# Nanobody substitutions against an archaeal ferredoxin

The surface covered by this nanobody was a set of strands and their adjoining loops on a ferredoxin from a Candidatus Woesearchaeota archaeon. It mixed lysines and glutamates with nonpolar side chains, offering both charged partners and greasy patches. All structures and binding outcomes here came from computation, and none was measured.

Target sequence (possibly one domain of the protein): MGKKYKIIYDKKGCIGGTICADVAPDFWKMEGDIATLTKPSAQKNEEYEELIIDEKDLQINIEAAEGCPVYVIKIIDLETGEQIVPKPR

Starting nanobody, 118 residues: QVQLQESGGGLVQAGGSLRLSCAASGYTISDDTVGWYRQAPGKEREFVAAILSLGGTHYADSVKGRFTISRDNAKNTVYLQMNSLKPEDTAVYYCAALDTSGLPRLYWGQGTQVTVSS

Here is the predicted structure of the unmutated complex.
Amino acid sequence: MGKKYKIIYDKKGCIGGTICADVAPDFWKMEGDIATLTKPSAQKNEEYEELIIDEKDLQINIEAAEGCPVYVIKIIDLETGEQIVPKPR
Amino acid sequence: QVQLQESGGGLVQAGGSLRLSCAASGYTISDDTVGWYRQAPGKEREFVAAILSLGGTHYADSVKGRFTISRDNAKNTVYLQMNSLKPEDTAVYYCAALDTSGLPRLYWGQGTQVTVSS
Repeated sequence: MGKKYKIIYDKKGCIGGTICADVAPDFWKMEGDIATLTKPSAQKNEEYEELIIDEKDLQINIEAAEGCPVYVIKIIDLETGEQIVPKPR
Repeated sequence: QVQLQESGGGLVQAGGSLRLSCAASGYTISDDTVGWYRQAPGKEREFVAAILSLGGTHYADSVKGRFTISRDNAKNTVYLQMNSLKPEDTAVYYCAALDTSGLPRLYWGQGTQVTVSS
């Protein structure tokens, strides 16, 4: 089985338009002014959304997350605990 | 200090069941993702199951329909119910907890041995 990664999305942050939905439409869509995860397994409340993805989906979601200037999307390696996006300073 | 203590492993016949427990201290199991991993001799450690802070669950394809992850917040404990066990499930099983209160960090338990005999 491949490696797993966690997406955590802070909905209260400012998102720059439709970038994540344009880059990764299989994972992101726009609902009104904010993005939301499309996958049925995504867990959501008023403040954040979370989803576990496989390694094959990592790169497209990195690209979606990096398109946001305020980095409201974080991606974490679930075997090492490493934050992939945004990269730690 | 975060500590994770696995228990419930042992020897079981194929087709049998075991329930593993991961008791946490210094960490609230509903704060973030808690997962189970396993490592058989000569193999890389592999993902088995996870429960997210909001209660969603994820499983490796090899265990779907046979294993169930759950948690009891009052006991601060995560469980892995393993049914219809096969010899291929023989491994050391580890729980791991994600802490994102600062830079992300993953805490690991010591592991518990599960051995499934034919």

Numbering runs sequentially along each chain, without an antibody scheme. Substitutions were always in the nanobody, and each variant was built on and compared with the running best, initially the starting design.

## 1. Leu52Gly

Predicted binding was weaker with Leu52Gly in CDR2. Leucine had rested against target Lys6, Glu50 and Ile52, whereas glycine only grazed Glu50. The binder also lost its Asp32 salt bridge to target Lys6 and its Gly56 backbone hydrogen bond to target Gln43, though its Thr100 reached target Ile8. Removing the side chain probably left a gap and loosened the loop.

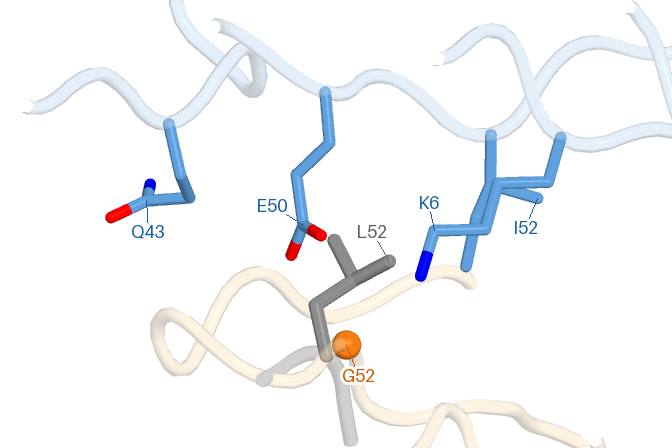
Leu52Gly beside target Lys6, Gln43, Glu50 and Ile52, with the old side chain in gray, the new in orange and target residues in blue. Dashes in these pictures mark polar contacts in a single prediction; the text follows the consensus of the predictions, so the two can differ.

## 2. Ser53Tyr, His58Trp and Leu106Thr

Combining Ser53Tyr and His58Trp in CDR2 with Leu106Thr in CDR3 made a far poorer predicted binder. Serine had hydrogen-bonded to target Tyr48 and Glu50, histidine had touched target Ile52, and leucine had lain against target Glu79 and Thr80. The variant had no reliable placement on the target, so its contacts could not be read or any one substitution blamed.

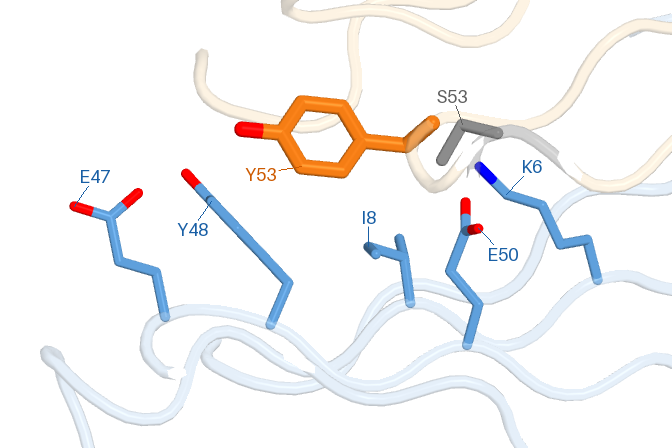
Ser53Tyr with target Lys6, Ile8, Glu47, Tyr48 and Glu50.

## 3. Ser53His

Ser53His left predicted affinity about the same. Histidine gave up serine's side-chain hydrogen bonds and leaned against target Tyr48, keeping the backbone bond to Glu50. Binder Gly56 lost its bond to target Gln43. The new packing may have offset these losses, and the starting design remained the running best.

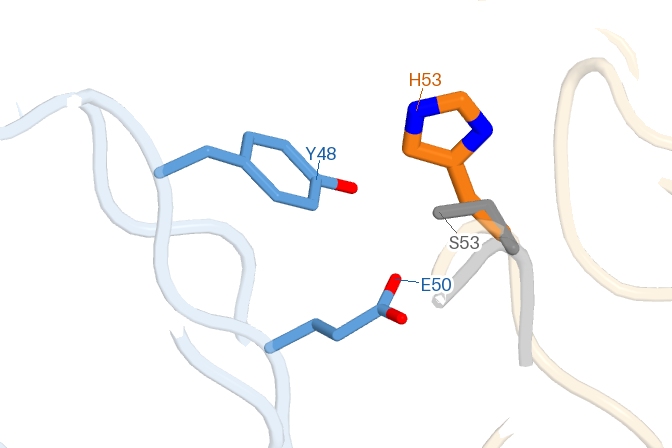
Ser53His near target Tyr48 and Glu50.

## 4. Leu103Arg

With Leu103Arg in CDR3, computed binding held roughly steady. Leucine had sat against target Pro88, while arginine merely brushed Pro88 and Arg89. That nonpolar contact apparently contributed little, and the substitution was not kept.

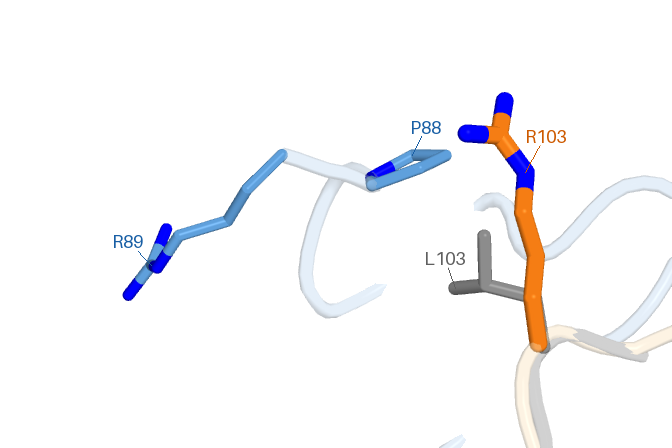
Leu103Arg beside target Pro88 and Arg89.

## 5. Ser53Lys

Predicted affinity was higher with Ser53Lys. Lysine traded serine's side-chain hydrogen bonds for packing against target Tyr48 and preserved the backbone bond to Glu50, while binder Leu54 lost touch with target Asn45. A long aliphatic stem can suit an aromatic ring, but histidine had made the same contacts at this position without a gain, so the contacts alone did not explain the result. This variant became the running best.

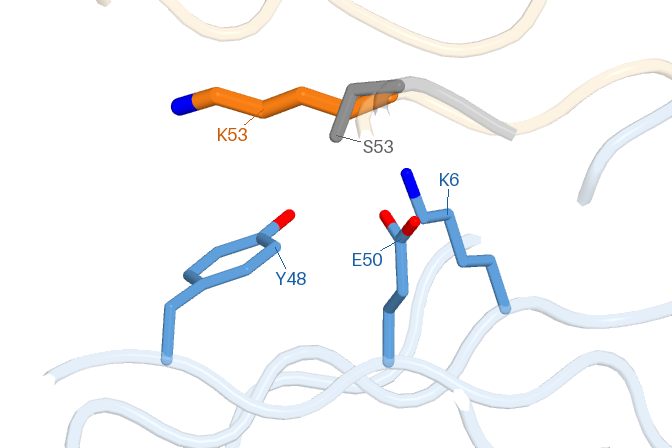
Ser53Lys with target Lys6, Tyr48 and Glu50.

## 6. His58Asn

Computed binding went up with His58Asn. Asparagine retained histidine's contact with target Ile52 and added a hydrogen bond to target Lys4. Farther away, binder Leu106 picked up target Gly81. The amide oxygen is a good acceptor for a lysine's ammonium group, which plausibly accounted for the gain. Asn58 joined Lys53 in the running best.

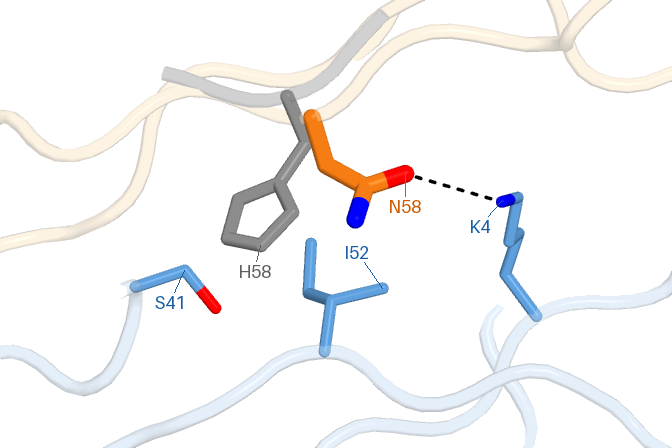
His58Asn among target Lys4, Ser41 and Ile52.

## 7. Lys53Arg, Leu54Tyr and Leu106Phe

Together, Lys53Arg, Leu54Tyr and Leu106Phe made predicted binding much weaker. Lysine had lain along target Tyr48, Leu54 against target Gln43, Lys44, Tyr48 and Glu50, and Leu106 against the target loop from Glu79 to Gly81. No dependable bound arrangement emerged for the variant. All three replacements were bulkier, so crowding was possible, but their effects could not be separated.

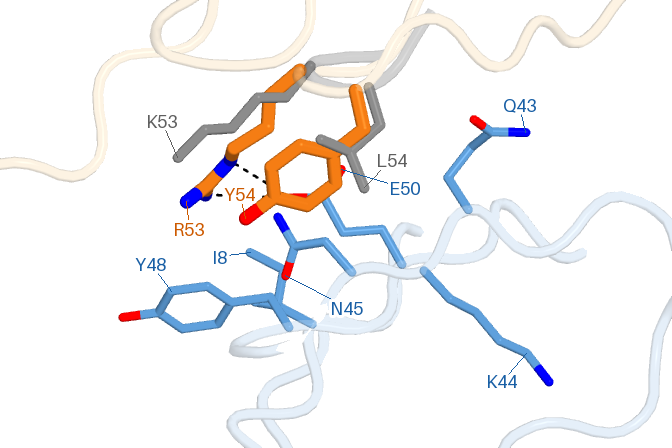
Leu54Tyr and Lys53Arg with target Ile8, Gln43, Lys44, Asn45, Tyr48 and Glu50.

## 8. Thr100Asp, Ser101Lys and Leu106Ile

The CDR3 substitutions Thr100Asp, Ser101Lys and Leu106Ile made little difference to predicted affinity. Threonine had only skimmed target Ile8 and Ile76, whereas aspartate formed a salt bridge with target Lys74 and pressed against Ile76. Position 101 had no lasting contact before or after. Isoleucine kept target Thr80 and Gly81 but exchanged Glu79 for Leu78, and binder Tyr37 gained a hydrogen bond to the Glu79 backbone. Why these additions brought no net benefit was unclear, and the variant was set aside.

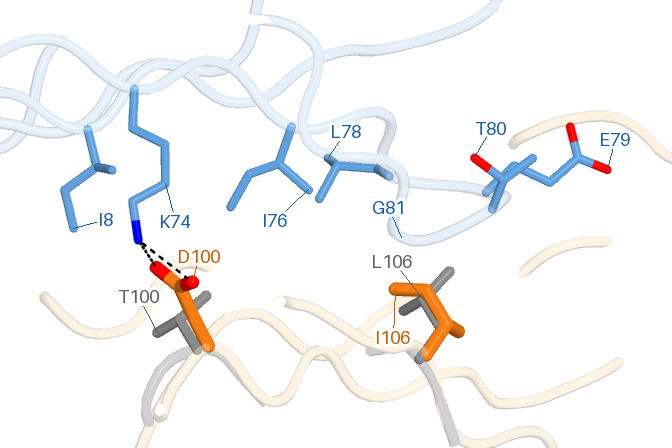
Leu106Ile and Thr100Asp with target Ile8, Lys74, Ile76 and Leu78 through Gly81.

## 9. Asp32Leu, Thr100Asp and Leu106Ile

Asp32Leu in CDR1, combined with Thr100Asp and Leu106Ile, gave a better predicted binder. Asp32 had formed a salt bridge with target Lys6 while sitting near the like-charged Glu50, and leucine made no persistent contact. Asp100 took over both the bridge and the proximity to Glu50. It also lay against target Ile8 and made a backbone hydrogen bond to Lys74. Ile106 kept leucine's partners, binder Tyr37 again bonded to the target's Glu79 backbone, and binder Thr33 gained packing with Lys6.

Removing one aspartate may have freed Lys6 for the other. However, this variant also lacked the Ser101Lys of variant 8, so no single substitution could be credited. All three entered the running best.

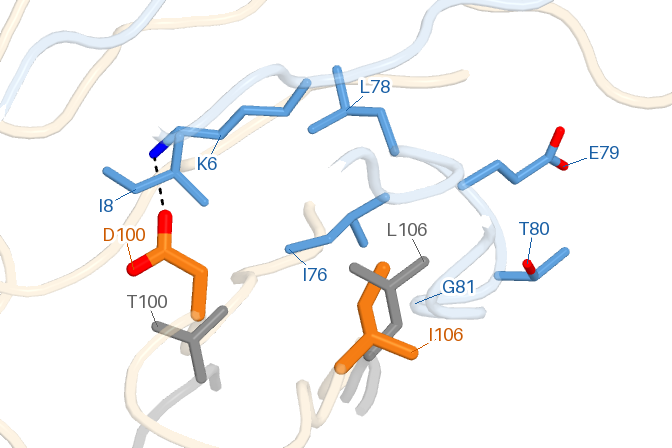
Leu106Ile and Thr100Asp with target Lys6, Ile8, Ile76 and Leu78 through Gly81.

## 10. Leu54Asn, Gly56Ala and Gly102Glu

Computed binding went down sharply with Leu54Asn, Gly56Ala and Gly102Glu. Leucine had spanned target Gln43, Lys44, Asn45, Tyr48 and Glu50. Asparagine only touched Gln43 and hydrogen-bonded to Tyr48, losing the backbone bond to Glu50. The glycines' backbone bonds also vanished: Ala56 simply rested against target Gln43, and Glu102 scarcely reached target Lys74. Glycine permits backbone shapes that other residues resist, so strain in either loop could have added to the lost packing.

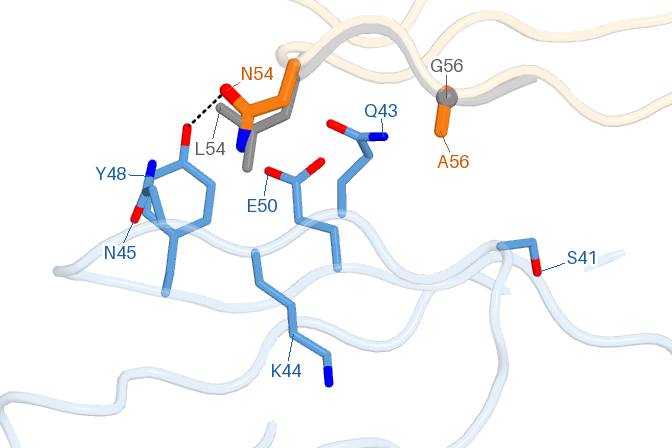
Leu54Asn and Gly56Ala with target Ser41, Gln43, Lys44, Asn45, Tyr48 and Glu50.

## 11. Thr33Glu, Leu54Met and Leu103Val

The set Thr33Glu, Leu54Met and Leu103Val was expected to hurt binding greatly. In CDR1, glutamate replaced threonine's hydrogen bond to target Lys6 with a salt bridge, but brought negative charge near target Glu50. Methionine kept all of Leu54's partners, valine lost target Pro88, and binder Phe47 drew away from target Leu78. Charge repulsion or a subtly worse methionine fit could have contributed, though neither was isolated.

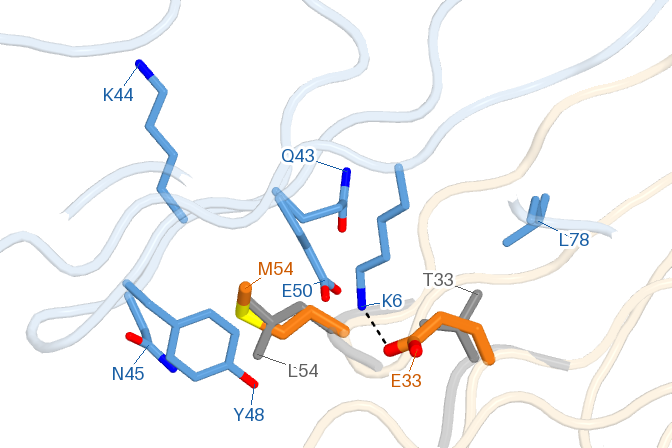
Leu54Met and Thr33Glu with target Lys6, Gln43, Lys44, Asn45, Tyr48, Glu50 and Leu78.

## 12. Leu54Glu

Predicted affinity was far lower with Leu54Glu. Glutamate made hydrogen bonds to target Asn45 and Tyr48 and kept the backbone bond to Glu50, but its packing shrank to Gln43 and Tyr48. Binder Thr33 and Phe47 also lost packing contacts. The new bonds probably could not repay the loss of leucine's fit and the cost of partly burying a charge.

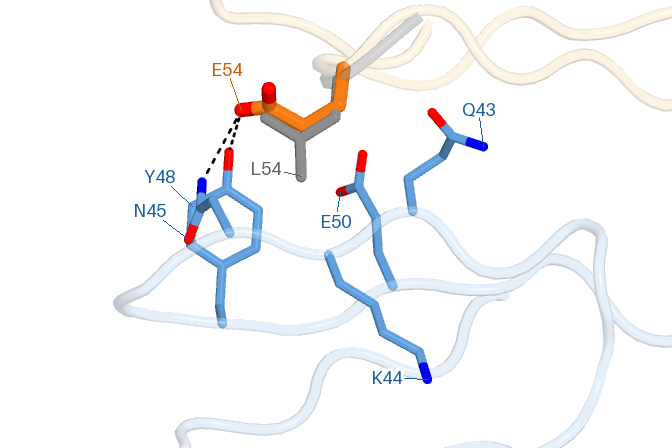
Leu54Glu among target Gln43, Lys44, Asn45, Tyr48 and Glu50.

## 13. Leu103Glu

Leu103Glu left predicted binding essentially unchanged. Glutamate gave up leucine's contact with target Pro88 and found no regular partner. Since arginine had also been tolerated, position 103 appeared peripheral and indifferent to charge. Leucine stayed in the running best.

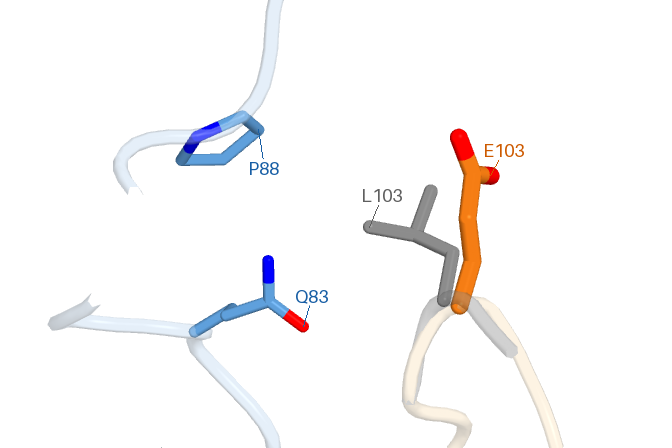
Leu103Glu near target Gln83 and Pro88.

## 14. Leu54Phe

Leu54Phe produced a much poorer predicted binder. The ring kept most of leucine's contacts, missing only target Lys44. Its neighbours were disturbed, however: binder Lys53 left target Tyr48, and binder Gly56 lost its bond to target Gln43. Taken with the glutamate result, this suggested that the site needed leucine's shape as well as its nonpolar character.

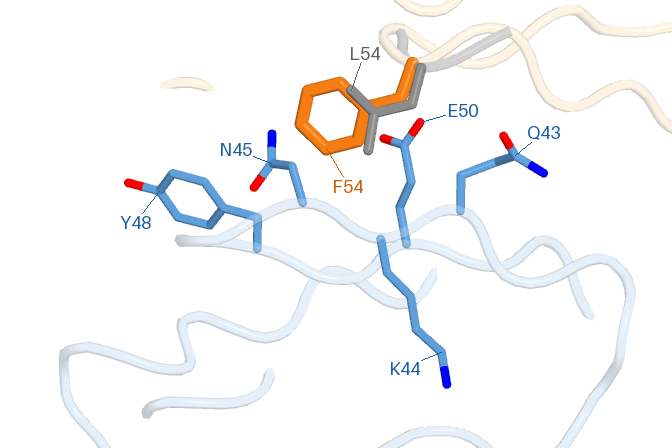
Leu54Phe among target Gln43, Lys44, Asn45, Tyr48 and Glu50.

## 15. Gly55Ser

Computed binding hardly moved with Gly55Ser in CDR2. Both glycine and serine made only glancing contact with target Gln43. The loop seemed to have room for a small side chain without profiting from it, and the substitution was not carried forward.

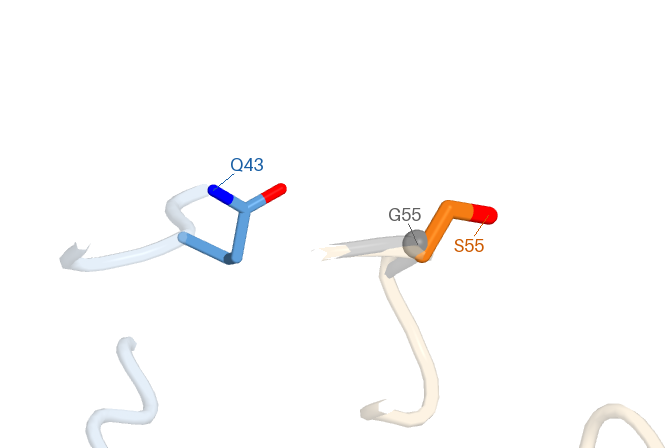
Gly55Ser beside target Gln43.

## 16. Thr33Phe, Asn58Trp and Leu98Ile

With Thr33Phe, Asn58Trp and Leu98Ile, predicted binding was far weaker. Phenylalanine abandoned threonine's hydrogen bond to target Lys6 and lay against Leu78. Tryptophan touched target Lys4 and Ile52 but lacked asparagine's bond to Lys4. In CDR3, isoleucine kept target Ile76 and added Leu78, while binder Tyr37 and Ile106 lost target Glu79. The extra nonpolar contact seemingly failed to replace the hydrogen bonds, although individual contributions remained unresolved.

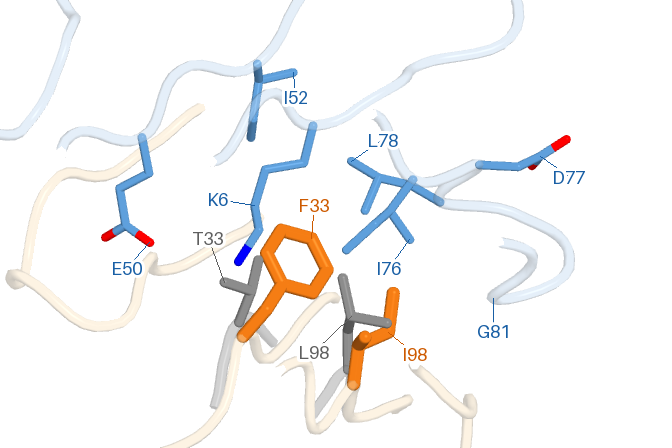
Leu98Ile and Thr33Phe with target Lys6, Glu50, Ile52, Ile76, Asp77, Leu78 and Gly81.

## The overall best design

Variant 9 was the overall best, carrying Asp32Leu, Ser53Lys, His58Asn, Thr100Asp and Leu106Ile. Its predicted binding was far stronger than that of the starting design, and its interface was modelled with confidence.

Final sequence: QVQLQESGGGLVQAGGSLRLSCAASGYTISDLTVGWYRQAPGKEREFVAAILKLGGTNYADSVKGRFTISRDNAKNTVYLQMNSLKPEDTAVYYCAALDDSGLPRIYWGQGTQVTVSS

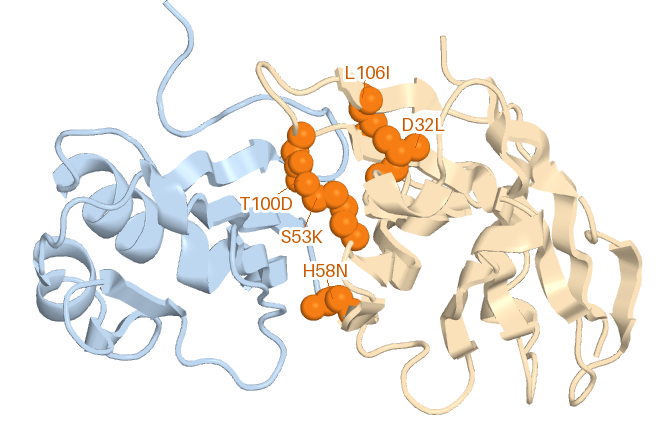
The whole final complex, with the target in pale blue, the binder in pale orange and side chains that differ from the start as orange spheres.

## What this target wants from a binder

The predictions favored a closely fitted CDR2, with binder Leu52 against target Lys6, Glu50 and Ile52, and Leu54 against target Gln43 to Asn45, Tyr48 and Glu50. They preferred lysine at binder position 53, beside target Tyr48, and a small hydrogen-bonding amide at 58, facing target Lys4.

In the best model, binder Thr33 and Asp100 supplied polar partners for target Lys6, although Asp100 was only ever tried in combination. Binder Gly56 and Gly102 made backbone bonds to target Gln43 and Lys74. Nonpolar Leu98 and Pro104 covered target Ile76, while Ile106 and framework Tyr37, Arg45 and Trp108 held the target loop around Glu79. Binder position 103 accepted either charge, and 55 accepted serine.

The predictions argued most clearly against stripping the side chain from binder position 52 or putting an acid or aromatic ring at 54. Every variant that altered Leu54 had much weaker computed binding. Replacing Thr33, Gly56 or Gly102, or placing tryptophan at 58, was disfavored less certainly, because those changes always came with others. Throughout, a new salt bridge or hydrogen bond did not guarantee a predicted gain, and the favored designs added polar contacts while preserving the fit of the two CDR2 leucines.